How does a small protein grip a surface where greasy side chains lie among charged ones, beside a strand whose backbone offers hydrogen bonds? That is the problem posed by this site on a Uma2 family endonuclease from Clostridiaceae, approached here with a 63-residue minibinder. All structures, and all verdicts on whether a swap strengthens, weakens or maintains binding, are computed rather than measured.

Target sequence: MEVKNLKPKVSLQEFNEFEKESDKPLEYINGYVYAKSFSSMAHNQIVTKINGEIQRQLRGKPCKVFSEQIEVILGENRVKPDVFIVCKQNDKFERIGQSFLTIPTIIFEVVSPSNASLDTVVKMDLYAKFGIREYNLVYQDGVIHKYILNEYGNYYFDKDYRKGEKYISSSMIGLTLDTEFIFEDLEF

Starting binder: MSEEALRLMRRLLIGLLNSGRLKELVYAHDEALVELDDGDDVVTYTFWFEDGVLRVRKERERR

This is the structural model for those sequences.
Amino acid sequence: MEVKNLKPKVSLQEFNEFEKESDKPLEYINGYVYAKSFSSMAHNQIVTKINGEIQRQLRGKPCKVFSEQIEVILGENRVKPDVFIVCKQNDKFERIGQSFLTIPTIIFEVVSPSNASLDTVVKMDLYAKFGIREYNLVYQDGVIHKYILNEYGNYYFDKDYRKGEKYISSSMIGLTLDTEFIFEDLEF
Amino acid sequence: MSEEALRLMRRLLIGLLNSGRLKELVYAHDEALVELDDGDDVVTYTFWFEDGVLRVRKERERR
Repeated sequence: MEVKNLKPKVSLQEFNEFEKESDKPLEYINGYVYAKSFSSMAHNQIVTKINGEIQRQLRGKPCKVFSEQIEVILGENRVKPDVFIVCKQNDKFERIGQSFLTIPTIIFEVVSPSNASLDTVVKMDLYAKFGIREYNLVYQDGVIHKYILNEYGNYYFDKDYRKGEKYISSSMIGLTLDTEFIFEDLEF
Repeated sequence: MSEEALRLMRRLLIGLLNSGRLKELVYAHDEALVELDDGDDVVTYTFWFEDGVLRVRKERERR
């Protein structure tokens, strides 16, 4: 079918019904359903270390960090970022049930070799559309690529941080990550 | 493409999804891809419709 049209899409109602039957987390993006597989040990350790370093630094601040299983609602889309930071607006988090309506300030996605275009193309476009200020692609070979939303609503590549360099957030003053710690000891 | 065939595809997808060895699933309304980790192999199922008939391909690759 050629007509600028597209393959038929899964409706949100259809996604919700499909999700009820799943024993795995699902994401719904632009009418497509994606399953998050069981993470590799390395992937899990990277997510765990990033989450832990952020958690300590958020003490006393109006922001929270979550990983992997917590849903963020972006219009009709439903995502479960590997790590995200969400901050109160007007002294509140907005949510529906256990899902955030409040837009994260910062997202980290640990790139899967088998589906890198999901993180680097599909999610990058989606997150820019919904105004997520900072998007970090974390590669398991030891580098973080930081993207920042510009005034025109597009991401630009700001900087990479290789193992041993100190990651510094552009969106949250004082937030840093020790990339040596994050990427060390990932062999199992 | 019949509603019965779509329901069959969905039921098969749910079975593969819940198999315990899922690596990846991507599902659109009338097509899907599922990768499973099967020890030394990766098994890929591809679902699509041709002329209203559900087609399924199973491929096995050594890791």

The binder's first helix sets Leu13, Ile14 and Leu17 against target Phe18. Its first strand pairs with the target backbone at Val33 and Ala35, and the following loop runs past target Lys7, Pro8 and Lys9. Each mutant is made from the best design so far, and its swaps are carried forward only if it improves on that design.

What does E31Q do in the binder's loop?

Prediction: The swap is expected to hurt. Binder Glu31 forms a salt bridge with target Lys7, whereas neutral glutamine rests against target Leu6. Losing the charge pair is a possible cause, though the binder's strand also loses packing against target Ala35 and Asn115.

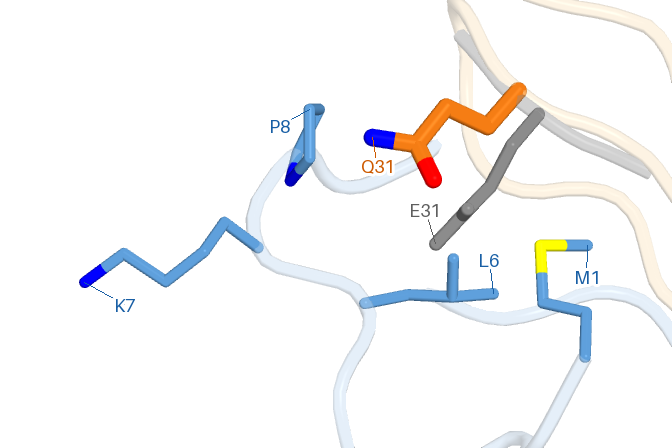
E31Q is shown with the old side chain gray, the new one orange, and target residues including Leu6 and Lys7 blue. The close-ups each come from a single predicted structure, whose polar contacts are dashed; a bond that most other predictions lack is treated as absent in the text.

How does L13I+H29Y fare?

Prediction: Predicted affinity is far lower. Binder Leu13 lies on target Phe18, while binder His29 touches target Pro8 and Lys9 and hydrogen-bonds to target Glu14. The mutant cannot be placed reliably, and either the branched isoleucine in the helix or the larger ring in the loop could be responsible.

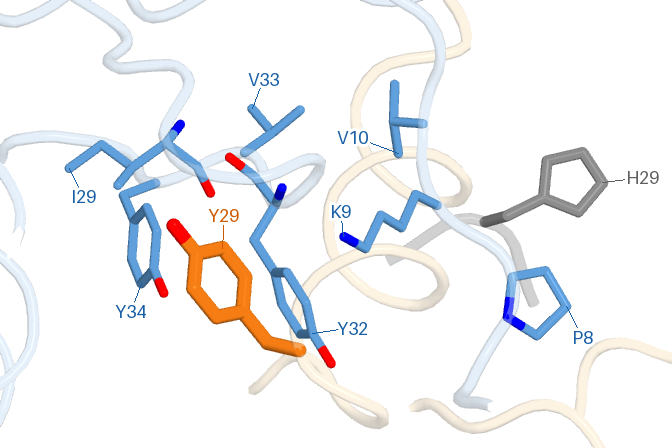
H29Y is laid onto the earlier pose near target Pro8, Lys9 and Val10.

What about A28Y+H29L?

Prediction: This mutant underperforms badly in silico. A large ring replaces binder Ala28 beside target Tyr32, and leucine cannot make the histidine's hydrogen bond to target Glu14. Crowding in the loop is plausible, but there is no dependable model of the complex to confirm it.

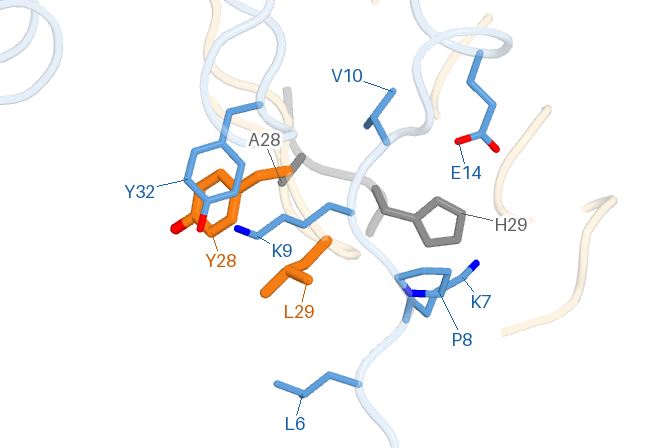
A28Y+H29L appears with target Pro8, Lys9, Glu14 and Tyr32.

Where does L17D+A28I+D30R lead?

Prediction: The trio is expected to reduce affinity sharply, and no convincing complex emerges. Binder Leu17 nestles among target Phe18, Ser22, Lys24 and Leu26, where burying an aspartate's charge would probably be costly. The loop swaps, beside target Tyr32 and Pro8, may share the blame.

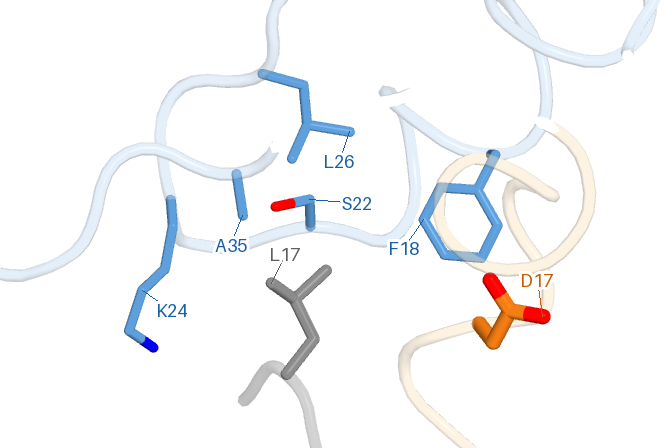
L17D is overlaid on the earlier pose among target Phe18, Ser22, Lys24 and Leu26.

What follows from Y27W+D37Y?

Prediction: Predicted affinity is higher, and both swaps are carried forward. Like the tyrosine, binder Trp27 packs against target Val10, Phe18 and Val33 and pairs with the backbone of Val33. The larger ring may cover this hydrophobic patch more fully, offsetting the loss of hydrogen bonds from binder positions 27 and 29 to target Glu14. Binder position 37 has no lasting target contact before or after, so tryptophan is the likelier contributor, though it is not tested alone.

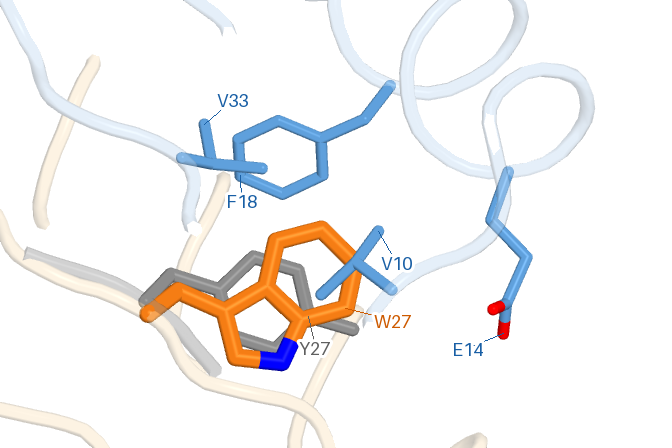
Y27W is drawn with target Val10, Glu14, Phe18 and Val33.

How does I14M+L25R compare with the best design so far?

Prediction: It is expected to hurt greatly, and its position on the target is uncertain. Binder Ile14 contacts target Phe18, Glu21 and Ser22, while binder Leu25 lies against target Val33 and bonds to the backbone of target Ala35. Arginine may bring charge into a nonpolar seam, but its effect cannot be separated from that of the flexible methionine.

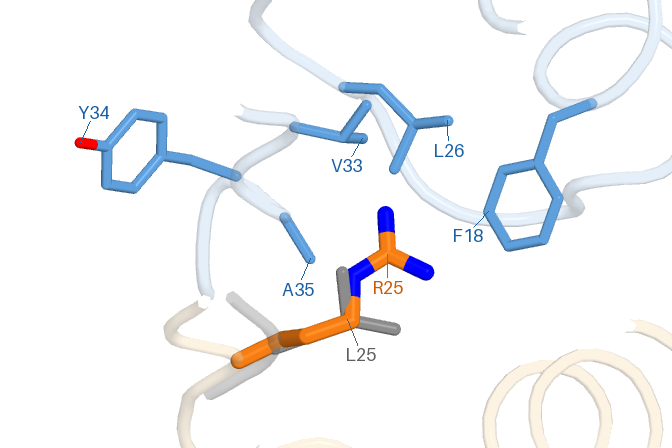
L25R is set on the earlier pose beside target Phe18, Val33 and Ala35.

What comes of D30I alone?

Prediction: Computed affinity is much lower, with no trustworthy bound arrangement. Binder Asp30 makes no consistent contact with the target in the best design so far, so contacts do not explain this. Aspartate may support a turn that a branched, hydrophobic residue adopts poorly.

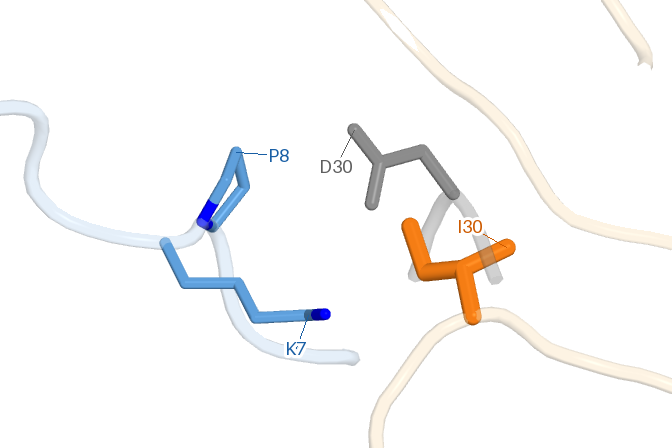
D30I is placed on the earlier pose near target Lys7 and Pro8.

What happens with R10E+K23G+D30N?

Prediction: The mutant underperforms by a wide margin in silico and finds no clear seat on the target. Binder Arg10 forms a salt bridge with target Glu14, so glutamate could turn attraction into repulsion. Glycine may also loosen the strand where binder Lys23 grazes target Ser37 and Ser114, and Asp30 is again missing from the binder's loop.

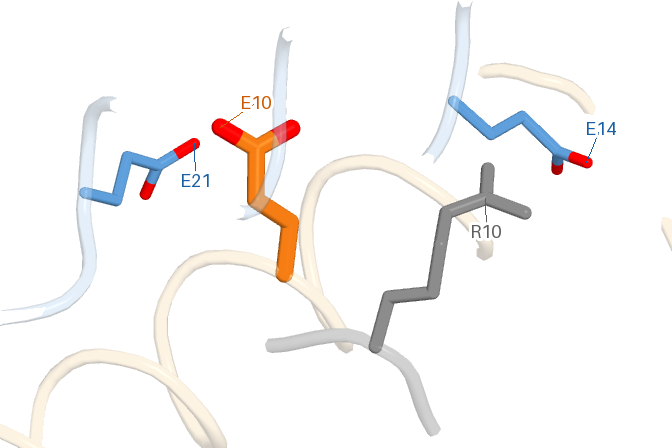
R10E is superimposed on the earlier pose with target Glu14 and Glu21.

And V26R+A28G?

Prediction: Modelled affinity is about the same, so neither swap is kept. Binder Arg26 retains the valine's contact with target Tyr34 and also reaches target Tyr32, which binder position 28, now glycine, only brushes. Binder Glu31 gains a hydrogen bond to that same Tyr32, while binder Leu17 loses packing against target Lys24. The gains and losses may cancel.

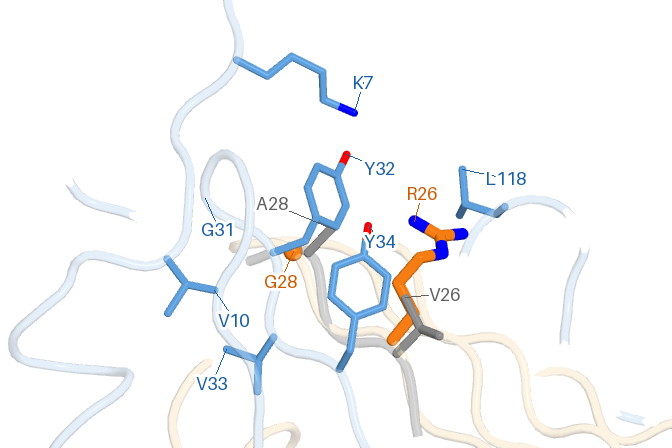
V26R+A28G is shown beside target Gly31, Tyr32 and Tyr34.

How does L22D+A28M+H29F perform?

Prediction: It is expected to reduce affinity greatly, and no reliable placement is found. Binder Leu22 rests against target Lys24 and Ala35, packing that a short, charged aspartate may not reproduce. Methionine and phenylalanine add bulk where binder Ala28 meets target Tyr32 and binder His29 meets target Pro8 and Lys9. Loop crowding is again possible, but no swap is isolated.

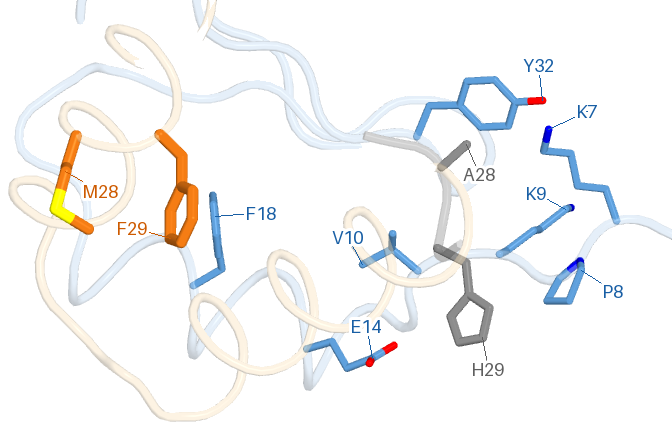
A28M+H29F is laid onto the earlier pose with target Pro8, Lys9 and Tyr32.

What is the effect of H29G?

Prediction: The swap is expected to enhance affinity, and it is kept. Binder His29 leans on target Pro8 and Lys9, whereas glycine only skims target Lys9 and Val10. The salt bridge from binder Glu31 to target Lys7 also goes, so contacts do not account for the gain. Glycine may relieve crowding or let the loop turn more easily.

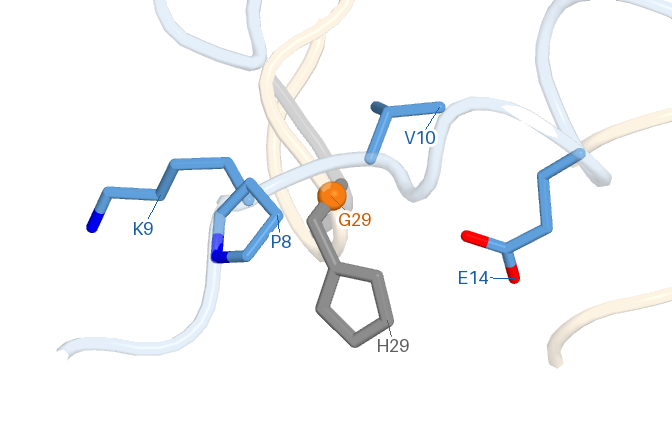
H29G appears near target Pro8, Lys9, Val10 and Glu14.

How does the design respond to N18Y+E24Y?

Prediction: Predicted affinity is far lower. Binder Asn18 hydrogen-bonds to the backbone of target Glu21 and Asp23, which tyrosine hardly reaches. Neighboring binder Leu17 loses packing with target Ser22 and Leu26 and its backbone bond to target Lys24. Binder Tyr24 keeps the contact with target Asn115 and adds target Tyr34, but this seems too little to repay a loosened helix end.

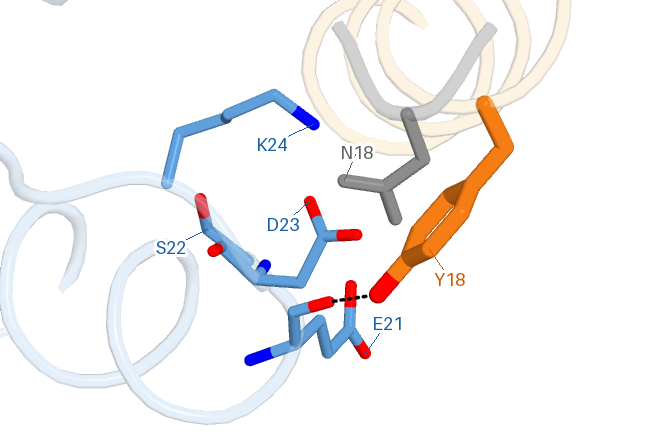
N18Y is drawn with target Glu21, Ser22, Asp23 and Lys24.

What does N18Y+W27V+A28L do?

Prediction: These swaps are expected to hurt severely, leaving the binding mode unresolved. The binder again lacks the Asn18 amide, valine offers much less surface than Trp27 to target Val10, Phe18 and Val33, and leucine adds bulk beside target Lys9 and Tyr32. Any of these could contribute.

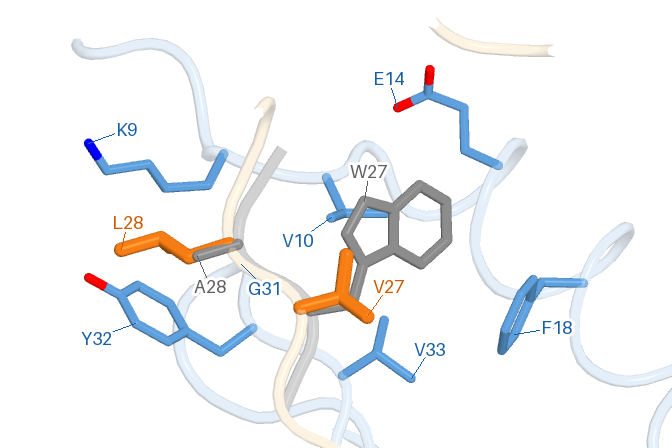
W27V+A28L is overlaid on the earlier pose with target Val10, Phe18, Tyr32 and Val33.

How does R21K+E24S+A28G fare?

Prediction: It outperforms the best design so far in silico, and all three swaps are kept. Binder position 21 makes no lasting target contact either way. Binder Ser24 gives up the glutamate's packing against target Asn115, and binder Gly28 only grazes target Lys9 and Tyr32, where alanine rests. Binder Lys23 gains packing against target Ser114, while binder Leu17 loses it against target Lys24. These contacts do not clearly explain the gain, and A28G beside V26R brings no net change.

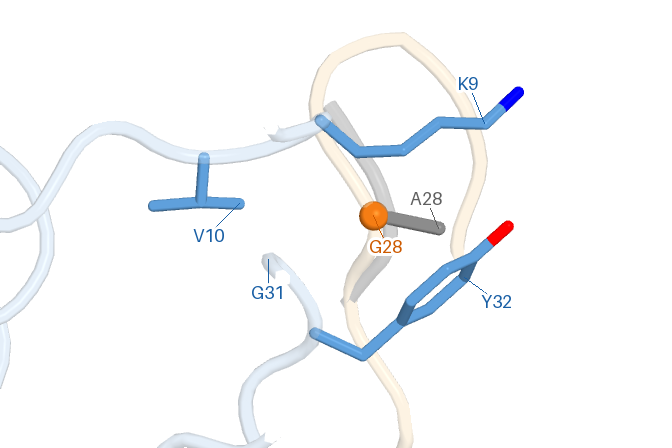
A28G is shown near target Lys9, Val10, Gly31 and Tyr32.

What follows from L17A+L25R?

Prediction: Modelled affinity is much lower, and the complex is poorly defined. Alanine probably cannot fill the space binder Leu17 occupies among target Phe18, Ser22 and Leu26. Arginine again replaces nonpolar binder Leu25 beside target Ala35, so either swap could be at fault.

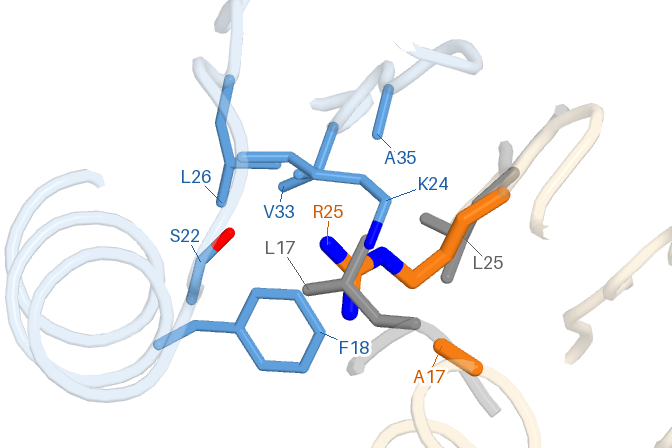
L17A+L25R is set on the earlier pose with target Phe18, Leu26, Val33 and Ala35.

What about L17F+S24E?

Prediction: The pair is expected to reduce affinity steeply. Binder Phe17 keeps the backbone bond to target Lys24 and reaches target Ala35, but loses the leucine's contact with target Phe18, which binder Leu25 now touches. The ring may fit this hollow less well. Glutamate at binder position 24 only skims target Ser114 and Asn115, and undoing E24S may also cost something.

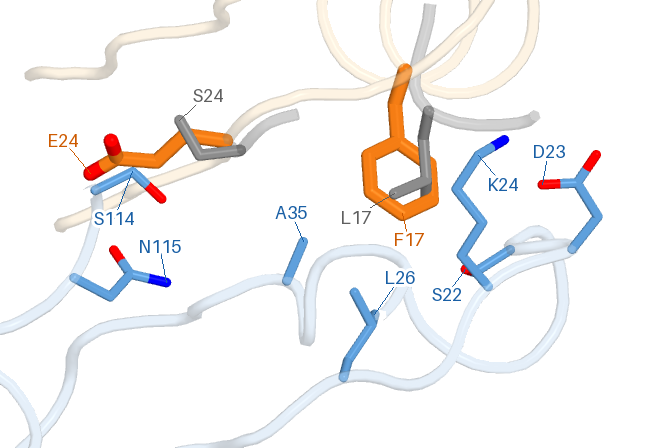
L17F+S24E appears with target Ser22, Lys24, Leu26, Ala35 and Asn115.

Where does L25T+Y37S lead?

Prediction: This mutant underperforms heavily in silico and cannot be positioned with confidence. Threonine is smaller and more polar than binder Leu25, and may seal the strand pairing at target Ala35 less well. Binder Tyr37 has no persistent target contact, but replacing it could affect the binder's own fold.

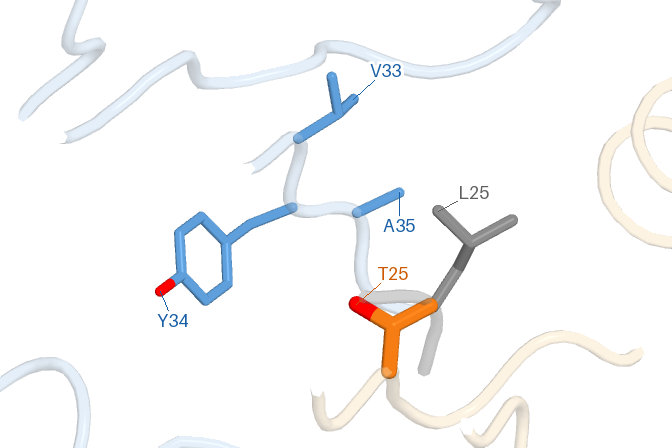
L25T is placed on the earlier pose beside target Val33, Tyr34 and Ala35.

What happens with K23R+G28N+E31Q?

Prediction: Predicted affinity is lower. Binder Arg23 keeps the contact with target Ser114 and adds a backbone bond to target Ser37. Binder Asn28 presses on target Tyr32, but binder position 31 trades its hydrogen bond to that tyrosine for contact with target Met1. E31Q is a plausible culprit, since it is also expected to hurt alone, though bulk at position 28 may contribute.

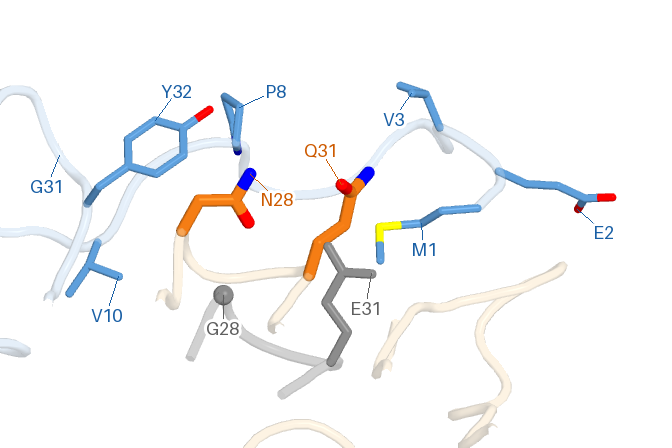
G28N+E31Q is drawn with target Met1, Gly31 and Tyr32.

The best design overall carries R21K+E24S+Y27W+A28G+H29G+D37Y. It far outperforms the starting binder in silico, and its interface is modelled with confidence.

Final binder: MSEEALRLMRRLLIGLLNSGKLKSLVWGGDEALVELYDGDDVVTYTFWFEDGVLRVRKERERR

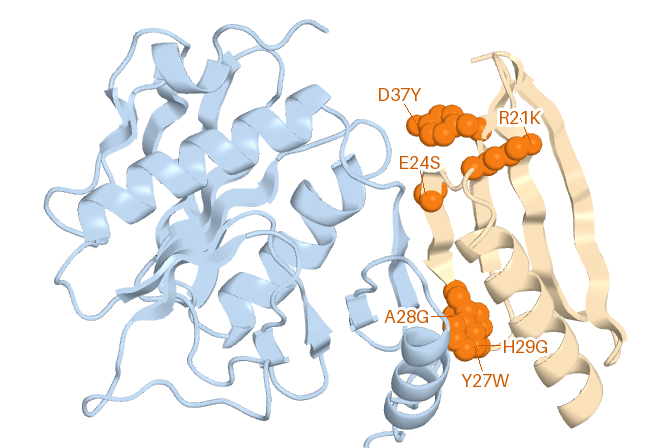
The final complex is shown with the target pale blue, the binder pale orange, and the side chains that differ from the start as orange spheres.

What does this target want from a binder?

The predictions favor a hydrophobic core around target Phe18, built from binder Leu13, Ile14 and Leu17 and a large aromatic, Trp27, that also covers target Val10 and Val33. Binder Leu25 and Trp27 pair with the target backbone at Ala35 and Val33, with binder Val26 on target Tyr34. Polar contacts line the rim: binder Arg10 pairs with target Glu14, binder Asn18 bonds to the backbone of target Glu21 and Asp23, and binder Glu31 bonds to target Tyr32. In the binder's loop, the predictions favor glycine at 29, a very small residue at 28, and keeping Asp30 and Glu31.

They disfavor bulk at binder positions 28 and 29, replacing leucine at 17 or 25, tyrosine at 18, and a reversed charge at 10. These warnings come mostly from combined swaps, so each residue's share remains an inference.